User: What is the target?

Model: It is the short form of PPOD2 peroxidase from Hydra vulgaris, possibly just one domain of it.

User: Here is the target sequence: MKFKAKMKLCILFMMVTSLFAKEKRATLVHKVAIKALVNGLFVCAEKAGKQSLRANRAQIGPWETFEISFSDSQTLTLKSFANGKFVCAEKNGQFPLIANRDQAGPWETFTIVPNKEGVALKSHANGKFVTAENAGKSYLIANRDNADIWERFVIIYL

The starting minibinder, 74 residues long, is: DQSGAYYFLAKIISIIDQLPKLGFSPKEIEAAKELLKKVFRKQFPKFDSSQFELNLDNFAERRIKEVEEAEAKQ

Structure prediction before any mutation:
């Protein structure tokens, strides 16, 4: 085995073992699309983020792309590529989600919960699950106590 | 408990994202991906990982195509 190949195996081994380390970690940041399971469509920051989020697009462009940032194993924020703003559960989650904030507080923070073939997102604004209301025909809003098909999403790493 | 599975997957994505920069070939990236799937399944044996593994396959394929395109320009 060549020296370069042996060094790459050692690096990979160390990276794999780091998956199990309890050491302090930097915030994990990734580029993603989010698909609603109820209709198979991608979440869009409509009108370059000027309108509330809806799961209504068949293709992934900038308005369907988000930066997901994990602050711990379950806590995350979403920043829209449409305008560089954080997704917010406005008025303590009483209004639909919209990418309109420059900074992330509780209204911009979600807990990710594995849920069958996808994930559910619980807003820190009110402890409610994000739903693609009316089977995805209406805006996304954090107003459900339970997570069923309208509350299931797939996060697709880009 | 499956609460940490998604974060573990996010860390796996971070590993694969670095492999092209570290000079891993398409075949080496593919092998690393399959190893990481086994590691995930061992860590979360009751987790239905099918959607996450498909996501990982597609992510790795995109990184492999980037490597192949870079090699073709040499």
């Amino acid at each position: 085995m060549k020296f370069k190949a042996k060094m790459k195996l050692c690096i990979l081994f160390m990276m794999v073992t780091s998956l199990f380390a309890k050491e302090k970690r930097a915030t994990l940041v990734h580029k993603v699309a989010i698909k609603a399971l109820v209709n198979g469509l991608f979440v869009c920051a409509e009108k370059a983020g000027k309108q509330s989020l809806r799961a209504n697009r068949a293709q992934i462009g900038p308005w369907e792309t988000f930066e997901i940032s994990f602050s711990d194993s379950q806590t995350l924020t979403l920043k829209s590529f449409a305008n560089g703003k954080f997704v917010c559960a406005e008025k303590n989650g009483q209004f639909p989600l919209i990418a309109n904030r420059d900074q992330a507080g509780p209204w911009e923070t979600f807990t990710i919960v594995p849920n069958k073939e996808g994930v559910a997102l619980k807003s820190h604004a009110n402890g409610k699950f994000v739903t693609a209301e009316n089977a995805g025909k209406s805006y996304l809003i954090a107003n459900r106590d339970n997570a069923d098909i309208w509350e299931r999403f797939v996060i697709i790493y880009l | 408990d499956q609460s940490g599975a998604y974060y573990f997957l996010a860390k796996i994505i971070s590993i694969i994202d670095q492999l092209p920069k570290l000079g891993f070939s398409p075949k080496e990236i593919e092998a690393a991906k399959e190893l990481l799937k086994k590691v995930f399944r061992k860590q979360f044996p009751k987790f239905d990982s099918s959607q996450f593994e498909l996501n990982l396959d597609n992510f790795a394929e995109r990184r492999i195509k980037e490597v192949e395109e870079a090699e073709a320009k040499q």

What site does it cover?

Model: The binder's first helix lies across a largely hydrophobic surface formed by target Leu28, His30, Phe70 and Tyr157, and alongside a target helix bearing Met15, Leu19 and Phe20. Its second helix also meets that target helix, while its third hydrogen-bonds to the backbone of the target's C-terminal end. All structures and outcomes here are computed, with no measured affinities behind them.

User: In terms of binding, is the Y7P and A10E variant an improvement or a regression?

Model: A predicted regression. In the first helix, Tyr7 rests against target Leu28, Phe70, Asp72 and Ser73, whereas proline keeps only Ser73. Glu10 adds hydrogen bonds to target His30 and Tyr157, but these may not repay the lost packing and the cost of burying a charge.

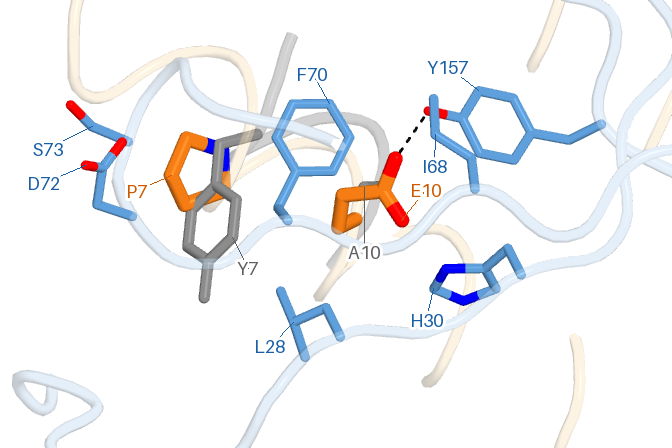
Y7P and A10E near target Leu28, His30, Phe70 and Tyr157, with old side chains gray, new ones orange and target residues blue. Each close-up shows one of several predicted models, with close polar atoms joined by dashes; some don't hold up in repeat predictions, and the text doesn't count them.

User: Could L35I with F59L give a tighter hold?

Model: No, the modelled hold is looser. Phe59, in the third helix, lies against target Tyr157 and Leu158, which leucine only grazes, and binder Asn55 loses its hydrogen bond to target Ile155. Position 35 hardly meets the target either way, so the missing ring is the likelier cause.

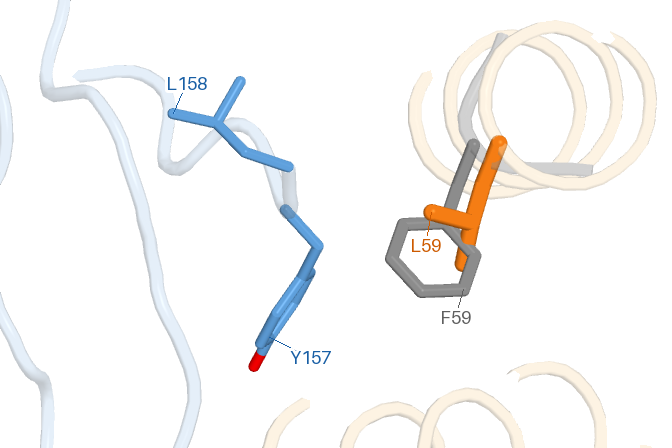
F59L beside target Tyr157 and Leu158.

User: Do S50K and Q51N improve recognition?

Model: No, predicted recognition is about the same. Position 50, in the third helix, makes no lasting target contact with either side chain. Asn51 trades packing against target Glu117 for a hydrogen bond to its backbone and contact with target Val154, apparently an even exchange.

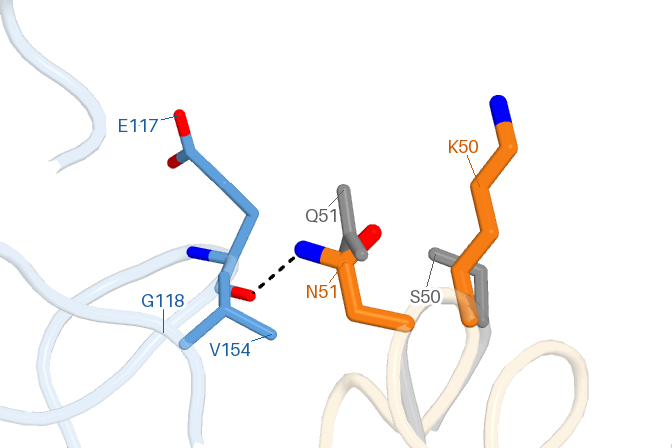
S50K and Q51N with target Glu117, Gly118 and Val154.

User: Is Y6N with S25T a step forward or back?

Model: A predicted step forward, and it becomes the working design. In the first helix, Tyr6 touches target Ile112 and Val119, while asparagine keeps only Ile112. Binder Gln51 gains target Val154. Loop position 25 stays off the target, so the ring may have been a poor fit, though the edits are not separated.

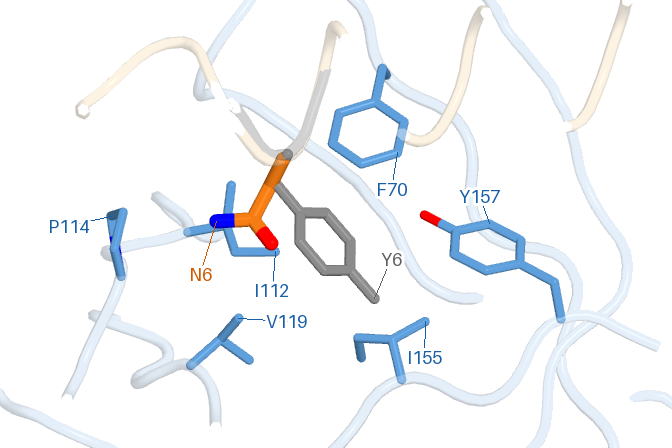
Y6N among target Ile112, Pro114 and Val119.

User: Could A10P with V39I tighten the hold?

Model: No, the computed hold is far looser. Ala10 nestles against target Leu28, Phe70 and Tyr157. Of these, proline keeps only Phe70, and binder Tyr7 loses Leu28 and Phe70. Proline lacks the amide hydrogen a helix needs and probably distorts this one, outweighing Ile39's added contact with target Val16.

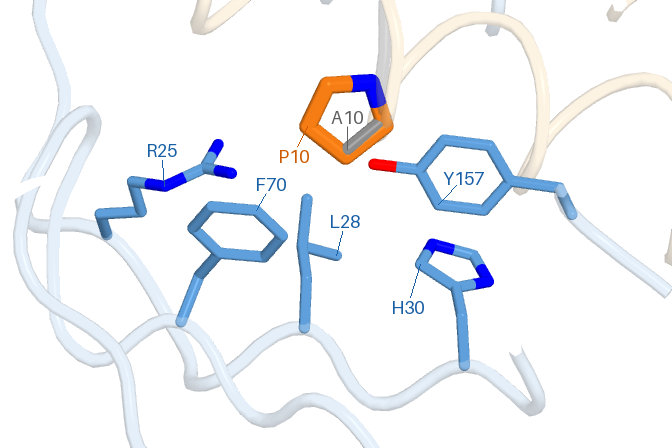
A10P facing target Leu28, His30, Phe70 and Tyr157.

User: Do I15P and F24Y confer better recognition?

Model: No, predicted recognition worsens. Pro15 gives up target Leu19, and neighboring binder Ser14 loses its hydrogen bond to target His30, again suggesting a disturbed helix. In the loop, Tyr24 gains a hydrogen bond to the backbone of target Lys8 but loses target Leu12, so either edit could contribute.

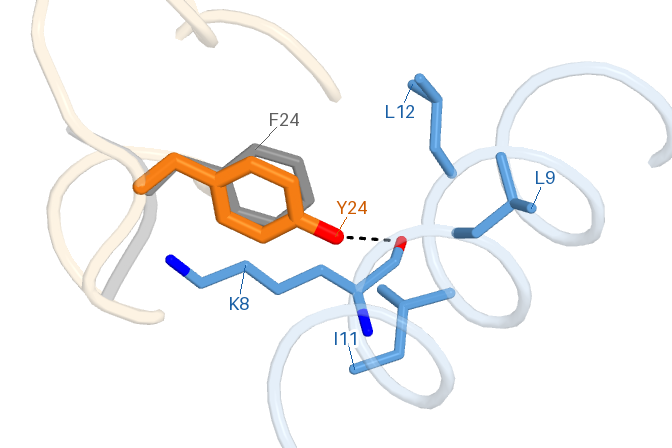
F24Y near target Lys8, Ile11 and Leu12.

User: Is I15L with Q51H an improvement or a regression?

Model: Neither; it is predicted to perform on par and is not kept. Leu15 meets target Met15 and Leu19 just as isoleucine does. His51 retains target Val154 and adds Glu117, while binder Phe24 loses target Leu12. These small shifts may cancel.

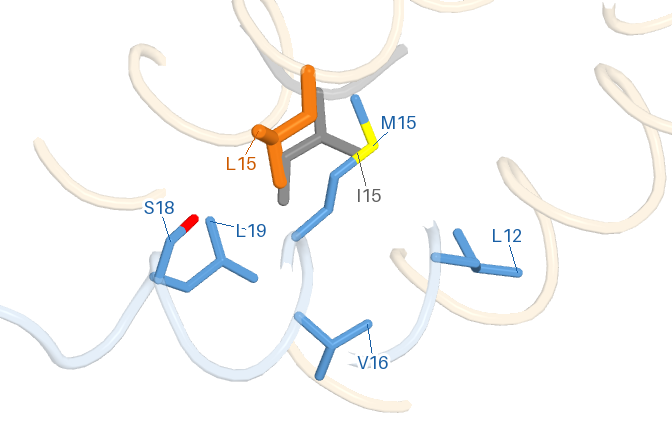
I15L beside target Met15 and Leu19.

User: Could Y7L with L35G strengthen the grip?

Model: No, the modelled grip stays similar, so the working design stands. Leu7 loses target Glu23 and Asp72 but still covers Leu28, Phe70 and Ser73, suggesting that hydrophobic coverage matters most here. Gly35, in the second helix, gives up only glancing contacts.

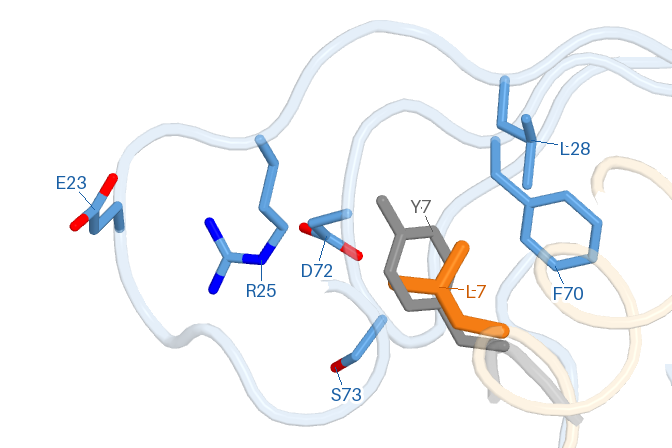
Y7L with target Leu28, Phe70, Asp72 and Ser73.

User: Do I13L and Q43V improve recognition?

Model: No, recognition is expected to worsen. Ile13, in the first helix, spans target His30 and Tyr157, while leucine reaches only Tyr157. Val43 keeps glutamine's contact with target Phe20. The branching of residue 13 may therefore matter, although Q43V could share the blame.

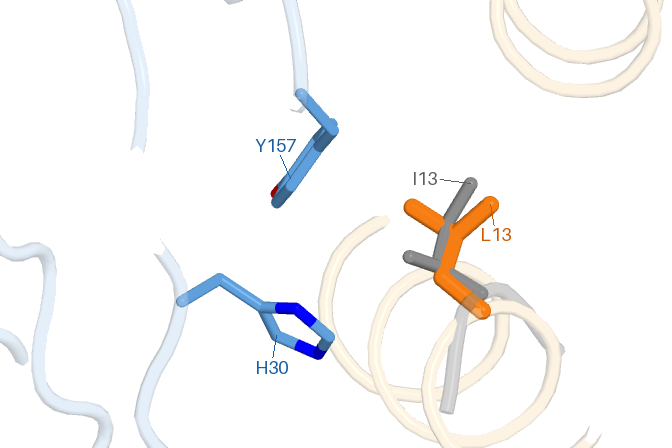
I13L beside target His30 and Tyr157.

User: Is Y7A with N55L a gain or a loss for binding?

Model: A large predicted loss, and the variant cannot be placed reliably on the target. Alanine removes the ring covering target Leu28 and Phe70. Leucine's side chain cannot reproduce Asn55's hydrogen bonds to the backbone of target Ile155 and Tyr157. Either could be responsible.

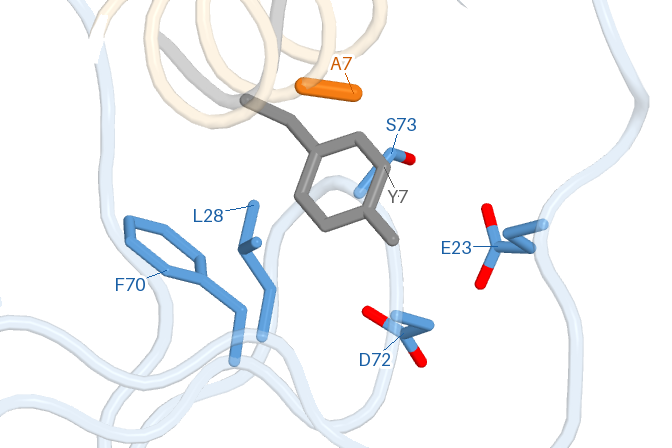
Y7A, laid onto the earlier design's pose, near target Leu28, Phe70 and Asp72.

User: Could Q2N with N6Y give a firmer hold?

Model: No, the predicted hold is looser. Loop residue 2 only brushes target Pro114 either way. Tyr6 adds contacts with target Pro114 and Val119 and a hydrogen bond to the Gly118 backbone, while binder Gln51 loses target Val154. The contacts alone do not explain the decline.

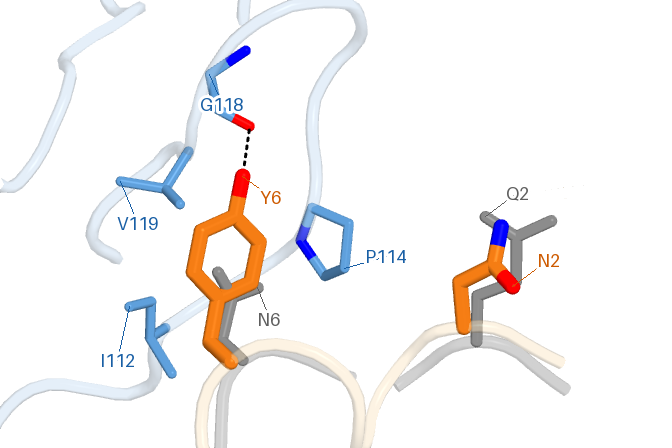
Q2N and N6Y near target Ile112, Pro114, Gly118 and Val119.

User: Do N6S and I15L confer improved recognition?

Model: Yes, predicted recognition improves, and both edits join the working design. Ser6 keeps target Ile112, and Leu15 keeps target Met15 and Leu19. The gains lie elsewhere: binder Gln2 hydrogen-bonds to the backbone of target Pro114, binder Leu19 meets target Met15, and binder Phe24 meets target Ile11, though binder Leu22 and Arg62 lose some packing. I15L was neutral alongside Q51H, which hints that the small serine helps the helix settle, without proving it.

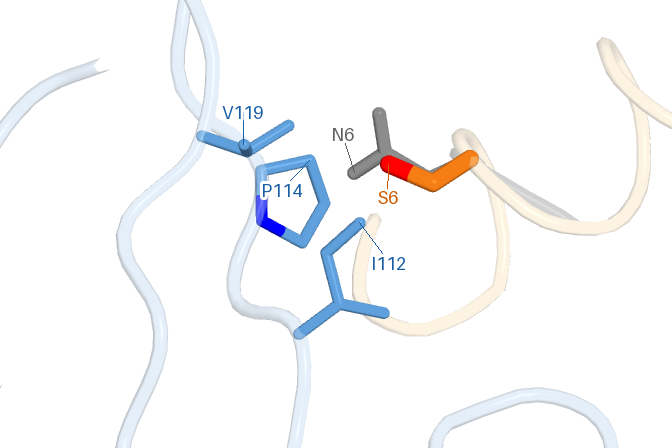
N6S with target Ile112, Pro114 and Val119.

User: Is S6Y with L15I an improvement or a regression?

Model: A large predicted regression. Ile15 touches the same target residues as leucine, and Tyr6 again reaches target Pro114, Gly118 and Val119. However, the contacts just gained by binder Gln2, Leu19 and Phe24 disappear. Bulk at position 6 may compromise how the rest of the binder sits.

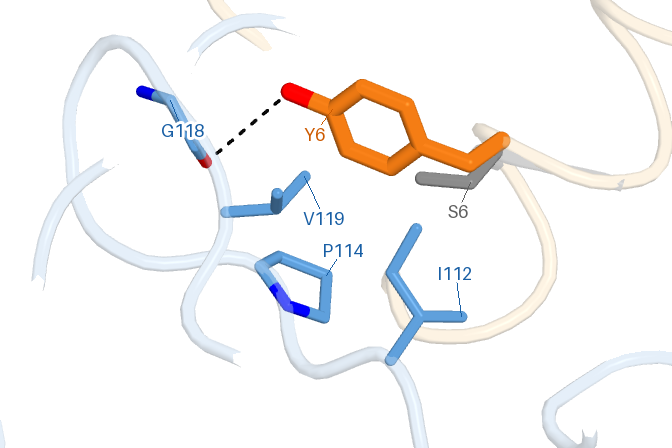
S6Y among target Ile112, Pro114, Gly118 and Val119.

User: Could I12T with A32I tighten the hold?

Model: No, the computed hold loosens. Binder Ile12 presses against target Leu19, which the smaller, more polar threonine scarcely reaches. Ile32, in the second helix, meets target Leu12 as alanine does, but binder Phe24 and Glu28 lose packing nearby. Lost hydrophobic contact and crowding are both plausible.

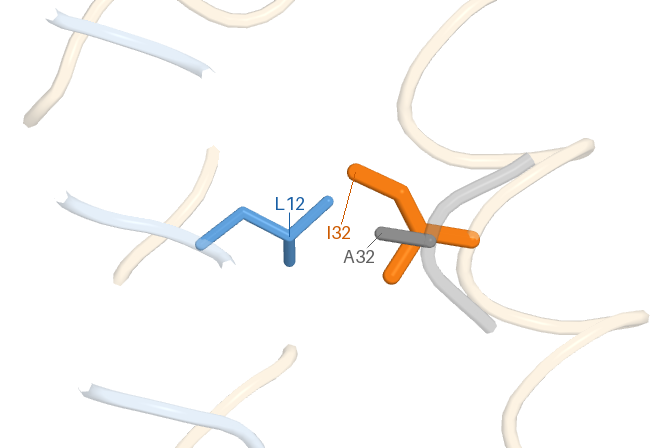
A32I beside target Leu12.

User: Do Y7F and V39I improve recognition?

Model: No, predicted recognition is essentially unaffected, and neither edit is kept. Phe7 still covers target Leu28, Phe70, Asp72 and Ser73, exchanging Glu23 for Ala26, so the hydroxyl seems dispensable. Ile39 keeps target Phe20 and adds Val16 without evident benefit.

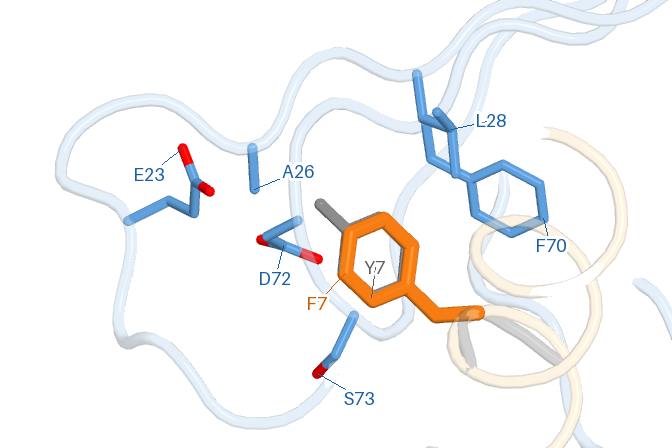
Y7F with target Ala26, Leu28, Phe70 and Asp72.

User: Is F24E with N55L a step forward or back?

Model: A long step back in predicted binding, with no trustworthy placement on the target. Glu24 puts a charge where phenylalanine lay against target Lys8 and Ile11, and Leu55 removes the amide that bonds to the target backbone. Both variants containing N55L fare this way, which implicates it, though it never appears alone.

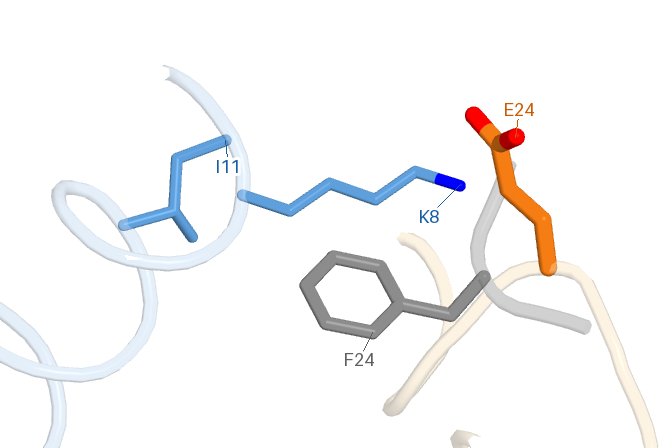
F24E, laid onto the earlier design's pose, near target Lys8 and Ile11.

User: Which design comes out best overall?

Model: The one carrying Y6S, I15L and S25T relative to the start. It is predicted to bind far better than the starting design, with a confidently modelled interface.

Its sequence is: DQSGASYFLAKIISLIDQLPKLGFTPKEIEAAKELLKKVFRKQFPKFDSSQFELNLDNFAERRIKEVEEAEAKQ

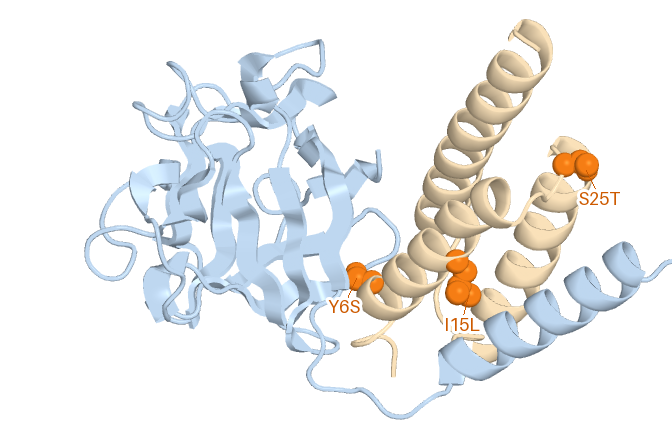
The final complex, with the target pale blue, the binder pale orange and side chains that differ from the start as orange spheres.

User: What does this target want from a binder?

Model: The edits come in pairs, so preferences at single positions are inferences. The predictions favor an unbroken first helix with a hydrophobic face: tyrosine, phenylalanine or leucine at 7 and alanine at 10 over target Leu28 and Phe70, isoleucine at 12 against target Leu19, and isoleucine at 13 across target His30 and Tyr157. Position 15 suits leucine or isoleucine, and position 6 a small polar residue such as serine.

Elsewhere they favor binder Phe24 against the target helix, Asn55 hydrogen-bonding to the target's C-terminal backbone, and Phe59 over target Tyr157 and Leu158. They disfavor proline at 7, 10 or 15, tyrosine at 6, a negative charge at 10 or 24, and leucine in place of Asn55.